Designing a nanobody against an SseB N-terminal domain protein

The target is an SseB protein N-terminal domain-containing protein from Propionibacteriaceae.

Target sequence: MPAPLSPIGGDMGDADPRVRAALAACLTNDPDAYRRSYLAAVSTLCAGARLFMPVMTDAEGEIGAVKLTNEQGSTALLAFTGIDSLTAWDSRARPVPGRLPELAATVTEVGADALLLDVAGPAPLVIGSDVLKPIEGGRRLVKLDDGWGWACSRDLA

Starting nanobody, numbered sequentially along the chain: EVQLVESGGGTVQPGGSLRLSCEVSGTNIIILRMGWDRQAPGKQRELVATIFINGRIEYADSVKGRFAISRDKDKNTVYLEMNNLKPEDTAVYYCDVVSVDLEISRRLRSWGQGTQVTVSS

Backbone model:
Amino acid sequence: MPAPLSPIGGDMGDADPRVRAALAACLTNDPDAYRRSYLAAVSTLCAGARLFMPVMTDAEGEIGAVKLTNEQGSTALLAFTGIDSLTAWDSRARPVPGRLPELAATVTEVGADALLLDVAGPAPLVIGSDVLKPIEGGRRLVKLDDGWGWACSRDLA
Amino acid sequence: EVQLVESGGGTVQPGGSLRLSCEVSGTNIIILRMGWDRQAPGKQRELVATIFINGRIEYADSVKGRFAISRDKDKNTVYLEMNNLKPEDTAVYYCDVVSVDLEISRRLRSWGQGTQVTVSS
Repeated sequence: MPAPLSPIGGDMGDADPRVRAALAACLTNDPDAYRRSYLAAVSTLCAGARLFMPVMTDAEGEIGAVKLTNEQGSTALLAFTGIDSLTAWDSRARPVPGRLPELAATVTEVGADALLLDVAGPAPLVIGSDVLKPIEGGRRLVKLDDGWGWACSRDLA
Repeated sequence: EVQLVESGGGTVQPGGSLRLSCEVSGTNIIILRMGWDRQAPGKQRELVATIFINGRIEYADSVKGRFAISRDKDKNTVYLEMNNLKPEDTAVYYCDVVSVDLEISRRLRSWGQGTQVTVSS
């Protein structure tokens, strides 16, 4: 069975600095800069970044993923780039490691509309279903000469 | 998008108090944090106080112990109670909100129009 996160694998839960830099670049109100940085951040996440999904136990002992729901009933699944950002949000949550395709599948399974990374900082990013659906289907966002495109992930299914 | 309605500024003597408020509205958003920046003449805009979605609060060192931020979750309204005001607190104060818009899948940072706070003897 897969082992939990442990020192043997060397993963102490630190965020990948390349992922953190990509998310920080999305901290702009300029729509053109945001779009370029957003697509670059998605591409970086597709390259195998390890994220954490928070898992919480409710008052009845049920274990589950965490969603936020707004007044319109739209929901976002929470995930974190590192233990530090998860702990900044809620130190009681159990971190469950996963990659973007697994989180995209979880968004679908729990009926959420989006994935929201690092909700309590340092650089929150929301990823919508238009990006999550191809990723769930085994595609990766790749840079082209004059834009962006979707490539198939070989031998991952 | 996000609309911000600010109120509560004015002129007071040193040692006086003011309360700022900012009501936040928008379609299909999640508010991640709310707070205030300020900008004095000839100075850079600085963060003053922020309350995050999880309730965590941060203050600039210059206002700790004198200012108190709070929110009314039901009305999406954030308040700044400013006590023991000093001439150095004279500035335009801007409501400063970070949200995500679930319709367009975008993080937005929004500032209000600003409200003047003047502390003069």

Every structure and binding outcome here comes from computed models of the complex, not from measurement.

1. Does changing the binder's Val100 to Arg and Arg107 to Leu gain or lose affinity relative to the starting design? It loses a great deal of predicted affinity. In the CDR3 loop, Val100 rests on the target's Leu116 and Val126, while Arg107 touches target Leu27 and makes a backbone hydrogen bond to target Tyr34. The variant has no reliable bound structure. A charge on a hydrophobic patch could be costly, but this trial cannot separate the replacements.

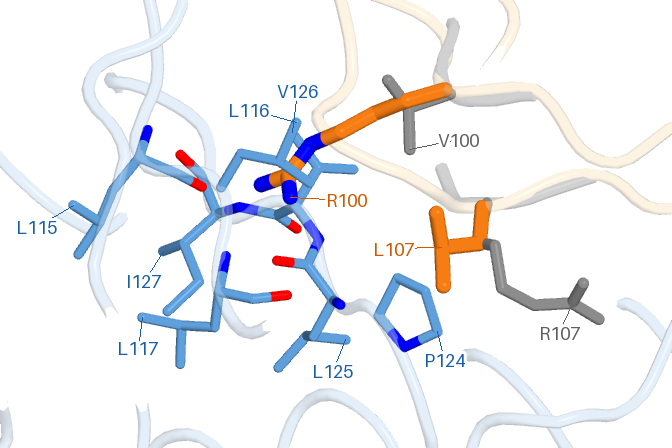
Val100 to Arg and Arg107 to Leu on the earlier pose near target Leu116 and Val126, with old side chains gray, new ones orange and target residues blue. In every panel, a dashed line is a polar contact in that particular model; some don't hold up in repeat predictions, and the text doesn't count them.

2. How do Leu102 to Trp and Arg109 to Lys, both in CDR3, alter the way the binder recognises the target? Predicted recognition worsens sharply. Leu102 lies against target Ser74, and the backbone of Arg109 hydrogen-bonds to target Asn29. The variant cannot be placed with confidence. Tryptophan may be too bulky, though either replacement could be responsible.

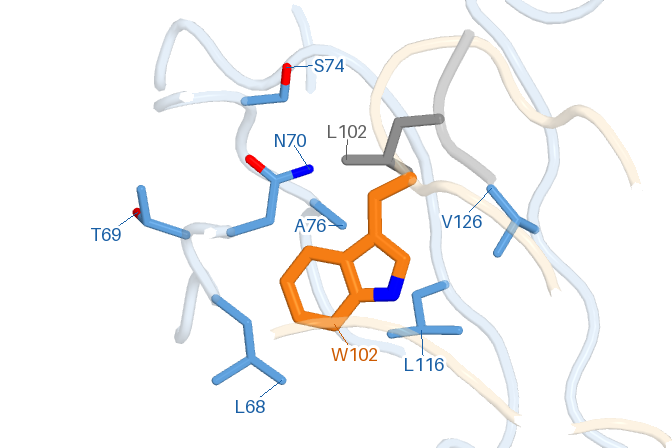
Leu102 to Trp near target Leu68, Asn70 and Ser74.

3. Is the Arg56 to Glu variant predicted to be the better binder? No, it is predicted to be far worse. From CDR2, Arg56 hydrogen-bonds to the backbone of target Ala120. Glutamate reverses the charge and cannot donate that bond, which may matter in this design, but its own contacts are uncertain.

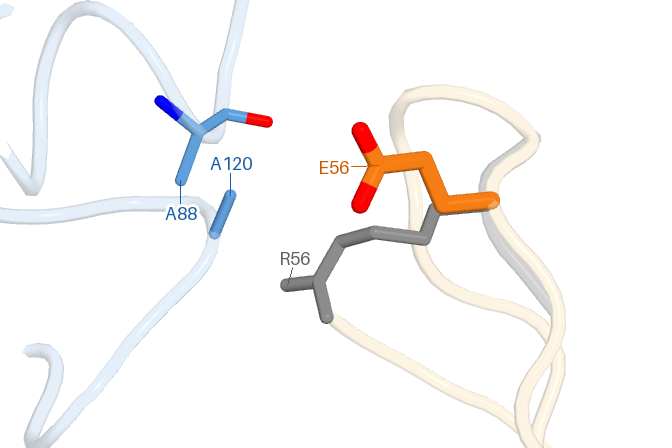
Arg56 to Glu on the earlier pose, beside target Ala88 and Ala120.

4. Do Thr27 to Lys and Ile29 to Lys gain or lose affinity? Predicted affinity falls steeply. In CDR1, Thr27 only grazes target Gln72, and Ile29 bonds to target Asn70 through its backbone. Lysine could make the same backbone bond, and with no trustworthy model of the new complex, the contacts do not explain the loss.

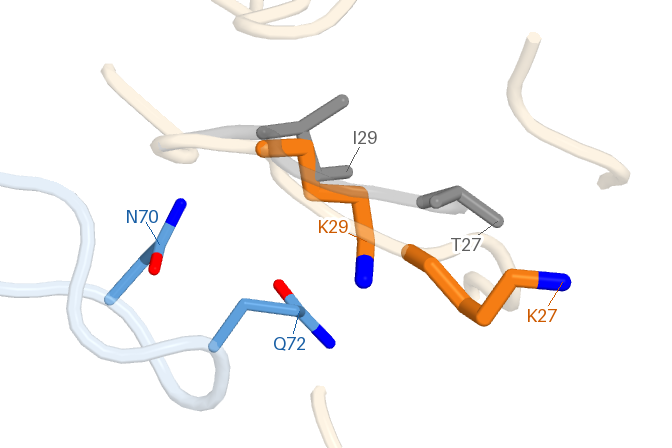
Thr27 to Lys and Ile29 to Lys on the earlier pose, beside target Asn70 and Gln72.

5. How does Leu102 to Thr alter recognition? Modelled recognition becomes much worse. Leucine leans on target Ser74, whereas the threonine variant finds no convincing placement. Threonine is shorter and more polar, so the position may need leucine's reach and nonpolar surface.

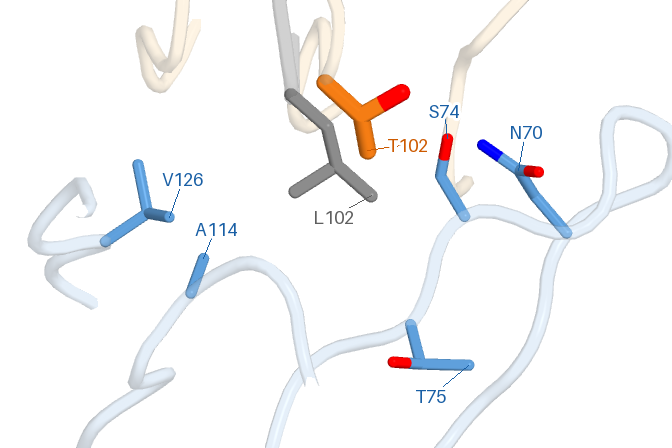
Leu102 to Thr on the earlier pose, near target Asn70, Ser74 and Thr75.

6. Is the Arg109 to Met variant predicted to bind better? No, far worse. Arg109 bonds to target Asn29 through its backbone, which methionine shares, so that contact alone does not explain the result. The variant's binding mode is unresolved, and the loss of arginine's guanidinium group is only a possible cause.

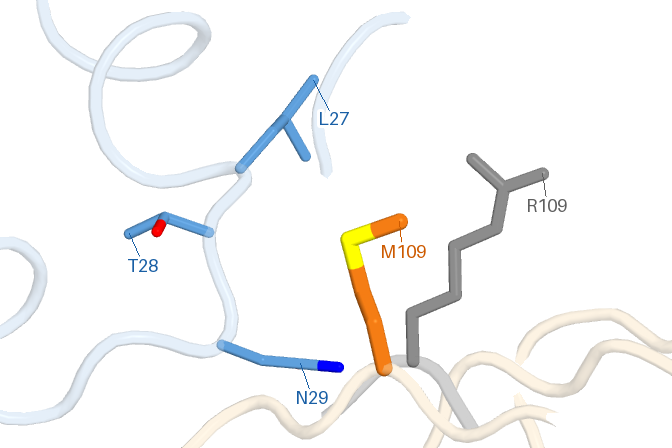
Arg109 to Met beside target Leu27, Thr28 and Asn29.

7. Does Ile53 to Leu gain or lose affinity? It loses heavily in the prediction. Ile53, in CDR2, sits against target Val119, and the leucine variant has no dependable fit. The two side chains are equal in size and both hydrophobic, which suggests that the position of the branch matters.

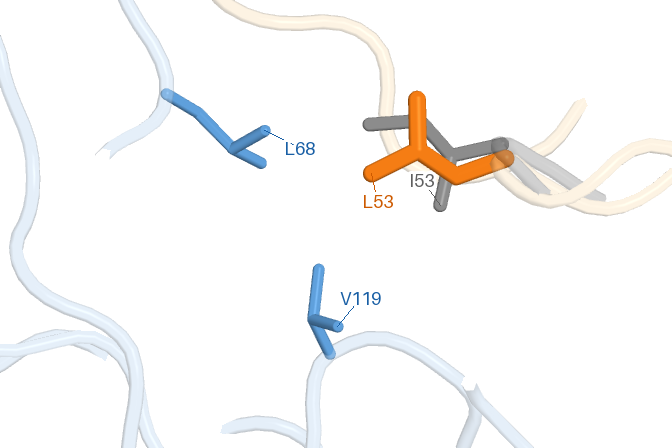
Ile53 to Leu on the earlier pose, beside target Leu68 and Val119.

8. What does Arg56 to Gln do to recognition? Predicted recognition worsens greatly. Arginine reaches the backbone of target Ala120, while the variant yields no clear bound arrangement. Glutamine can donate hydrogen bonds but is shorter and neutral, so glutamate's negative charge is probably not the whole story in trial 3.

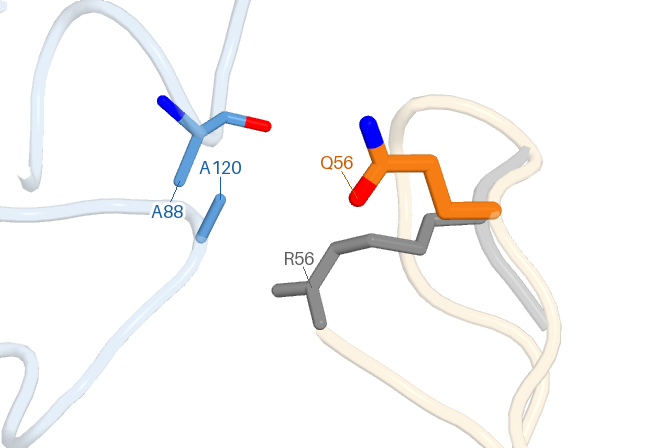
Arg56 to Gln on the earlier pose, beside target Ala88 and Ala120.

9. Is the Ser105 to His variant predicted to be the better binder? Yes, by a wide margin. In CDR3, serine only brushes the target's Tyr34, Val126 and Gly128, whereas histidine settles against Val126 and Gly128. Glycine leaves the target's strand exposed, and a side chain larger than serine plausibly fills the space above it. This becomes the best design so far.

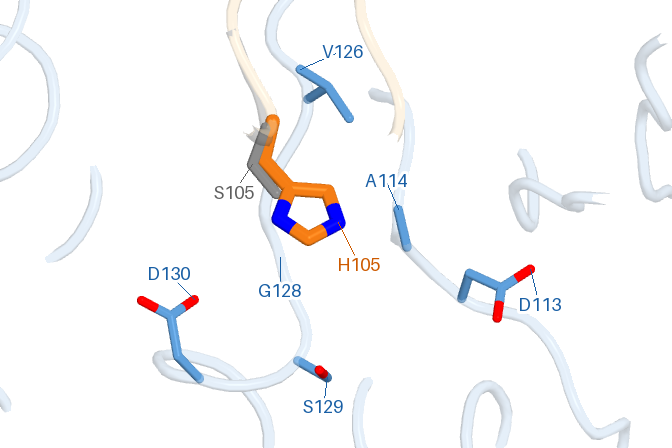
Ser105 to His near target Ala114, Val126 and Gly128.

10. Does Val100 to Pro gain or lose affinity relative to the best design so far? The computed loss is large. Valine covers target Leu116 and Val126, and the proline variant cannot be positioned reliably. Proline restricts the backbone and removes its amide hydrogen, so it may distort CDR3.

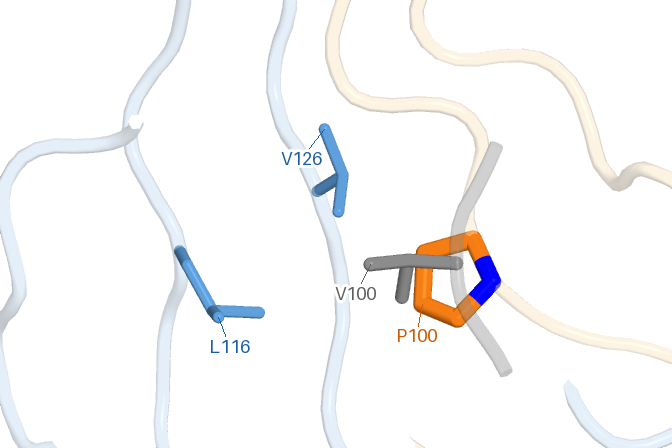
Val100 to Pro beside target Leu116 and Val126.

11. How do Asn28 to Gly and Glu103 to Asp alter recognition? Predicted recognition improves, and both replacements are carried forward. Beforehand, Asn28 in CDR1 hydrogen-bonds to target Asn70 and Ser74, and through its backbone to target Gln72, while Glu103 in CDR3 has no steady contact. Afterwards, Asp103 bonds to Asn70 and Ser74 and touches Gln72, and Gly28 makes a backbone bond to Asn70. Glycine may make room for aspartate, though neither is tested alone. Elsewhere, binder Ile30, Leu32 and Ile53 gain contacts, while Val100, His105 and Arg109 lose those with target Leu116, Val126 and Asn29, respectively.

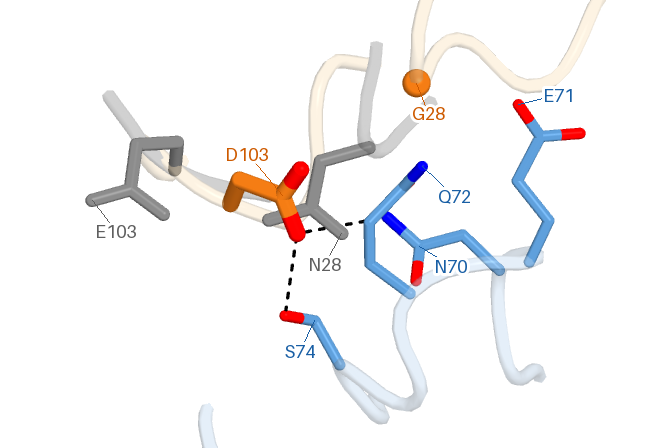
Asn28 to Gly and Glu103 to Asp near target Asn70, Gln72 and Ser74.

12. Is the Leu32 to Val variant predicted to bind better? No, it is predicted to be worse. In CDR1, leucine spans target Leu116 and Pro124. Valine keeps Pro124 but trades Leu116 for target Val119, and binder Arg56 loses a hydrogen bond to the backbone of target Ala88. The shorter side chain seems to cover this hydrophobic patch less well.

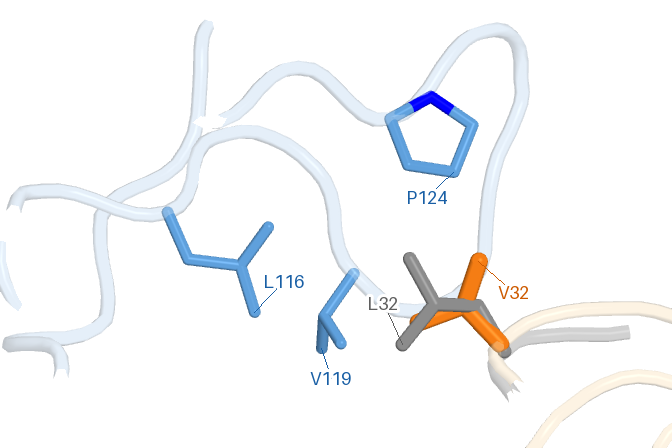
Leu32 to Val beside target Leu116, Val119 and Pro124.

13. Does Asn54 to Trp gain or lose affinity? Predicted affinity drops sharply. Asn54, in CDR2, hydrogen-bonds to the backbone of target Ala88 and Trp89 and nestles against the latter. The variant has no well-defined complex, and its large ring probably cannot reproduce that compact polar fit.

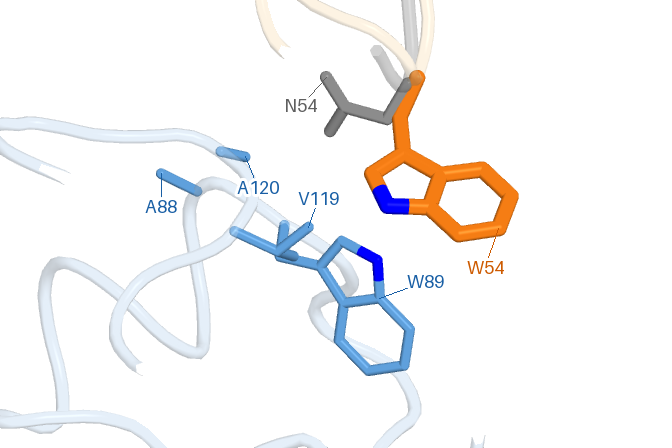
Asn54 to Trp on the earlier pose, near target Ala88 and Trp89.

14. How does Asp103 to Arg change recognition? It becomes far worse in the model. Aspartate's hydrogen bonds to target Asn70 and Ser74 give way to a glancing touch on Ser74. Binder Ile53 also loses target Ala120, and binder Val98 loses target Leu27. This polar site appears to suit a short hydrogen-bond acceptor.

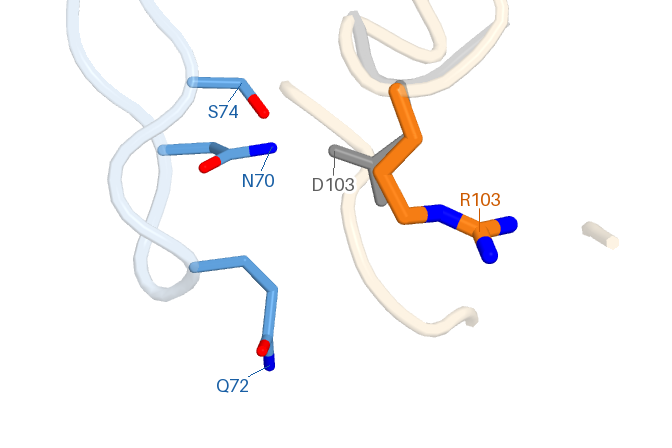
Asp103 to Arg beside target Asn70, Gln72 and Ser74.

15. Is the variant with Arg107 to Leu alone predicted to be the better binder? Yes, and it becomes the best design so far. Here arginine hydrogen-bonds to the backbone of target Cys26 and Thr28 and touches target Leu27, Tyr34 and Leu125. Leucine instead fits against target Cys26, Tyr34 and Pro124, keeping the backbone bond to Tyr34. Binder Arg109 gains target Thr28, while binder His105 loses target Asp113. This largely nonpolar surface seems to prefer a hydrophobic partner. The result also points to Val100 to Arg as the problem in trial 1, although the surrounding sequence differs.

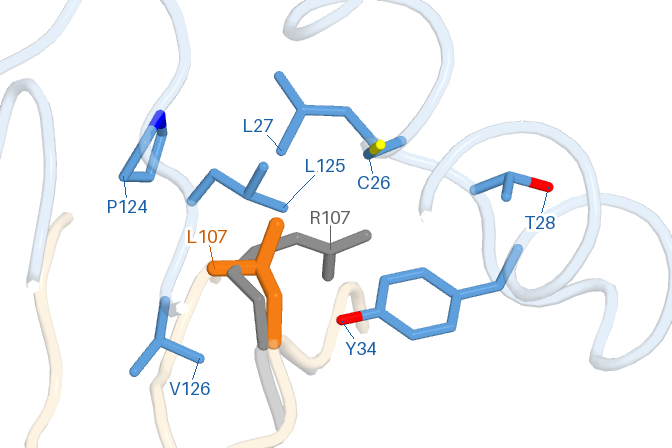
Arg107 to Leu near target Cys26, Tyr34 and Pro124.

16. Does Arg106 to Lys gain or lose affinity? Neither, as predicted affinity stays about the same, and the replacement is not kept. Both side chains reach from CDR3 to lie against target Tyr34, suggesting that either long, positive residue serves. Binder Leu32 loses its contact with target Leu116 at no evident cost.

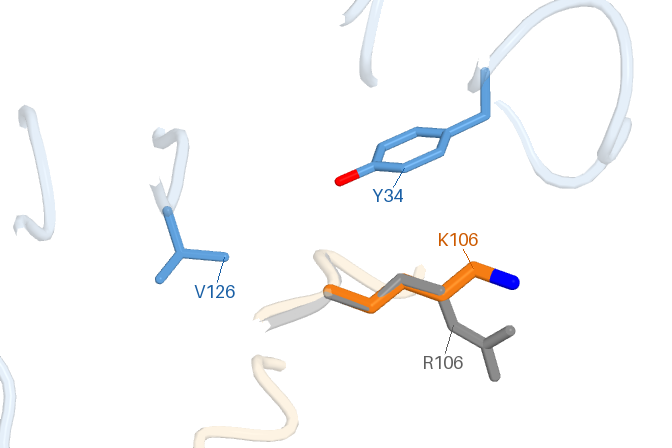
Arg106 to Lys beside target Tyr34 and Val126.

17. How do Ile30 to Asn and Arg56 to Thr alter recognition? Predicted recognition is essentially unchanged, and neither is carried forward. In CDR1, Asn30 keeps isoleucine's contacts with target Leu68 and Asn70 and adds a hydrogen bond to the backbone of target Thr69. Thr56 gives up the bond to target Ala120 and only skims target Ala88, while binder Leu102 gains target Leu68, Thr69 and Thr75. Gains may offset losses, and Arg56 is evidently replaceable in this setting.

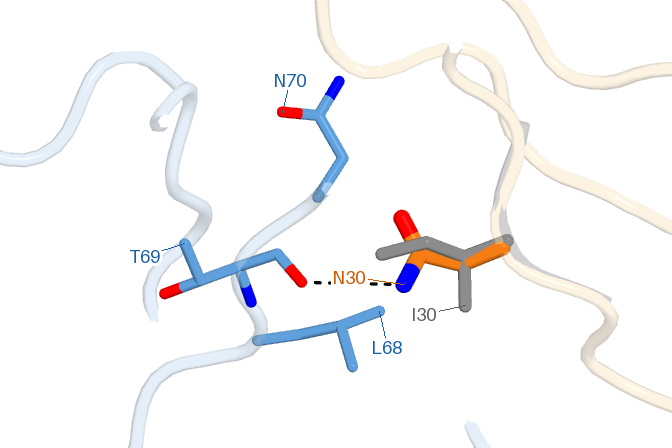
Ile30 to Asn beside target Leu68, Thr69 and Asn70.

18. Is the His105 to Thr variant predicted to bind better? No, it is predicted to be comparable, so histidine stays. Histidine now touches target Ala114 and Gly128. Threonine keeps Gly128, and binder Leu102 picks up target Thr75. Covering that glycine may matter more than having a ring.

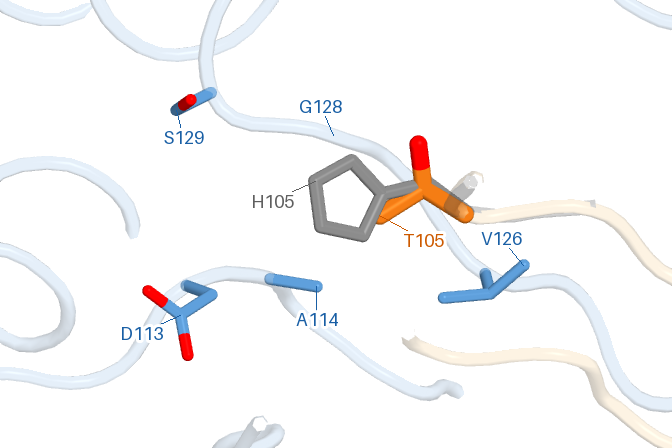
His105 to Thr near target Ala114, Val126 and Gly128.

The best design overall comes from trial 15. It carries Asn28 to Gly, Glu103 to Asp, Ser105 to His and Arg107 to Leu, and is predicted to bind far better than the starting nanobody.

Final sequence: EVQLVESGGGTVQPGGSLRLSCEVSGTGIIILRMGWDRQAPGKQRELVATIFINGRIEYADSVKGRFAISRDKDKNTVYLEMNNLKPEDTAVYYCDVVSVDLDIHRLLRSWGQGTQVTVSS

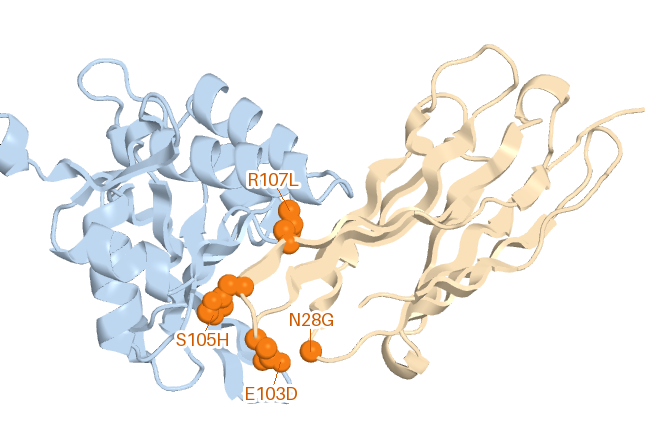
The final complex, with the target pale blue, the binder pale orange and the side chains that differ from the start as orange spheres.

For this target, the predictions favor well-shaped hydrophobic side chains on the binder: Leu32 against target Leu116 and Pro124, Ile53 against target Leu68 and Val119, Val100 against target Val126, Leu102 beside target Ser74 and Ala76, and Leu107 against target Cys26, Tyr34 and Pro124.

They also favor short polar residues for hydrogen bonds. Binder Asn54 meets the backbone of target Ala88 and Trp89, and binder Asp103, introduced with Gly28, meets target Asn70 and Ser74. Binder position 105 takes histidine or threonine over target Gly128, position 106 takes arginine or lysine beside target Tyr34, and position 109 fares best as arginine.

The predictions argue against arginine at binder position 103 and probably 100, proline at 100, tryptophan at 54, and shorter side chains at 32 or 102. Even leucine at 53 is costly. Position 56 needs care, since glutamate and glutamine fare badly in the starting design, while threonine is tolerated in a later one alongside Asn30.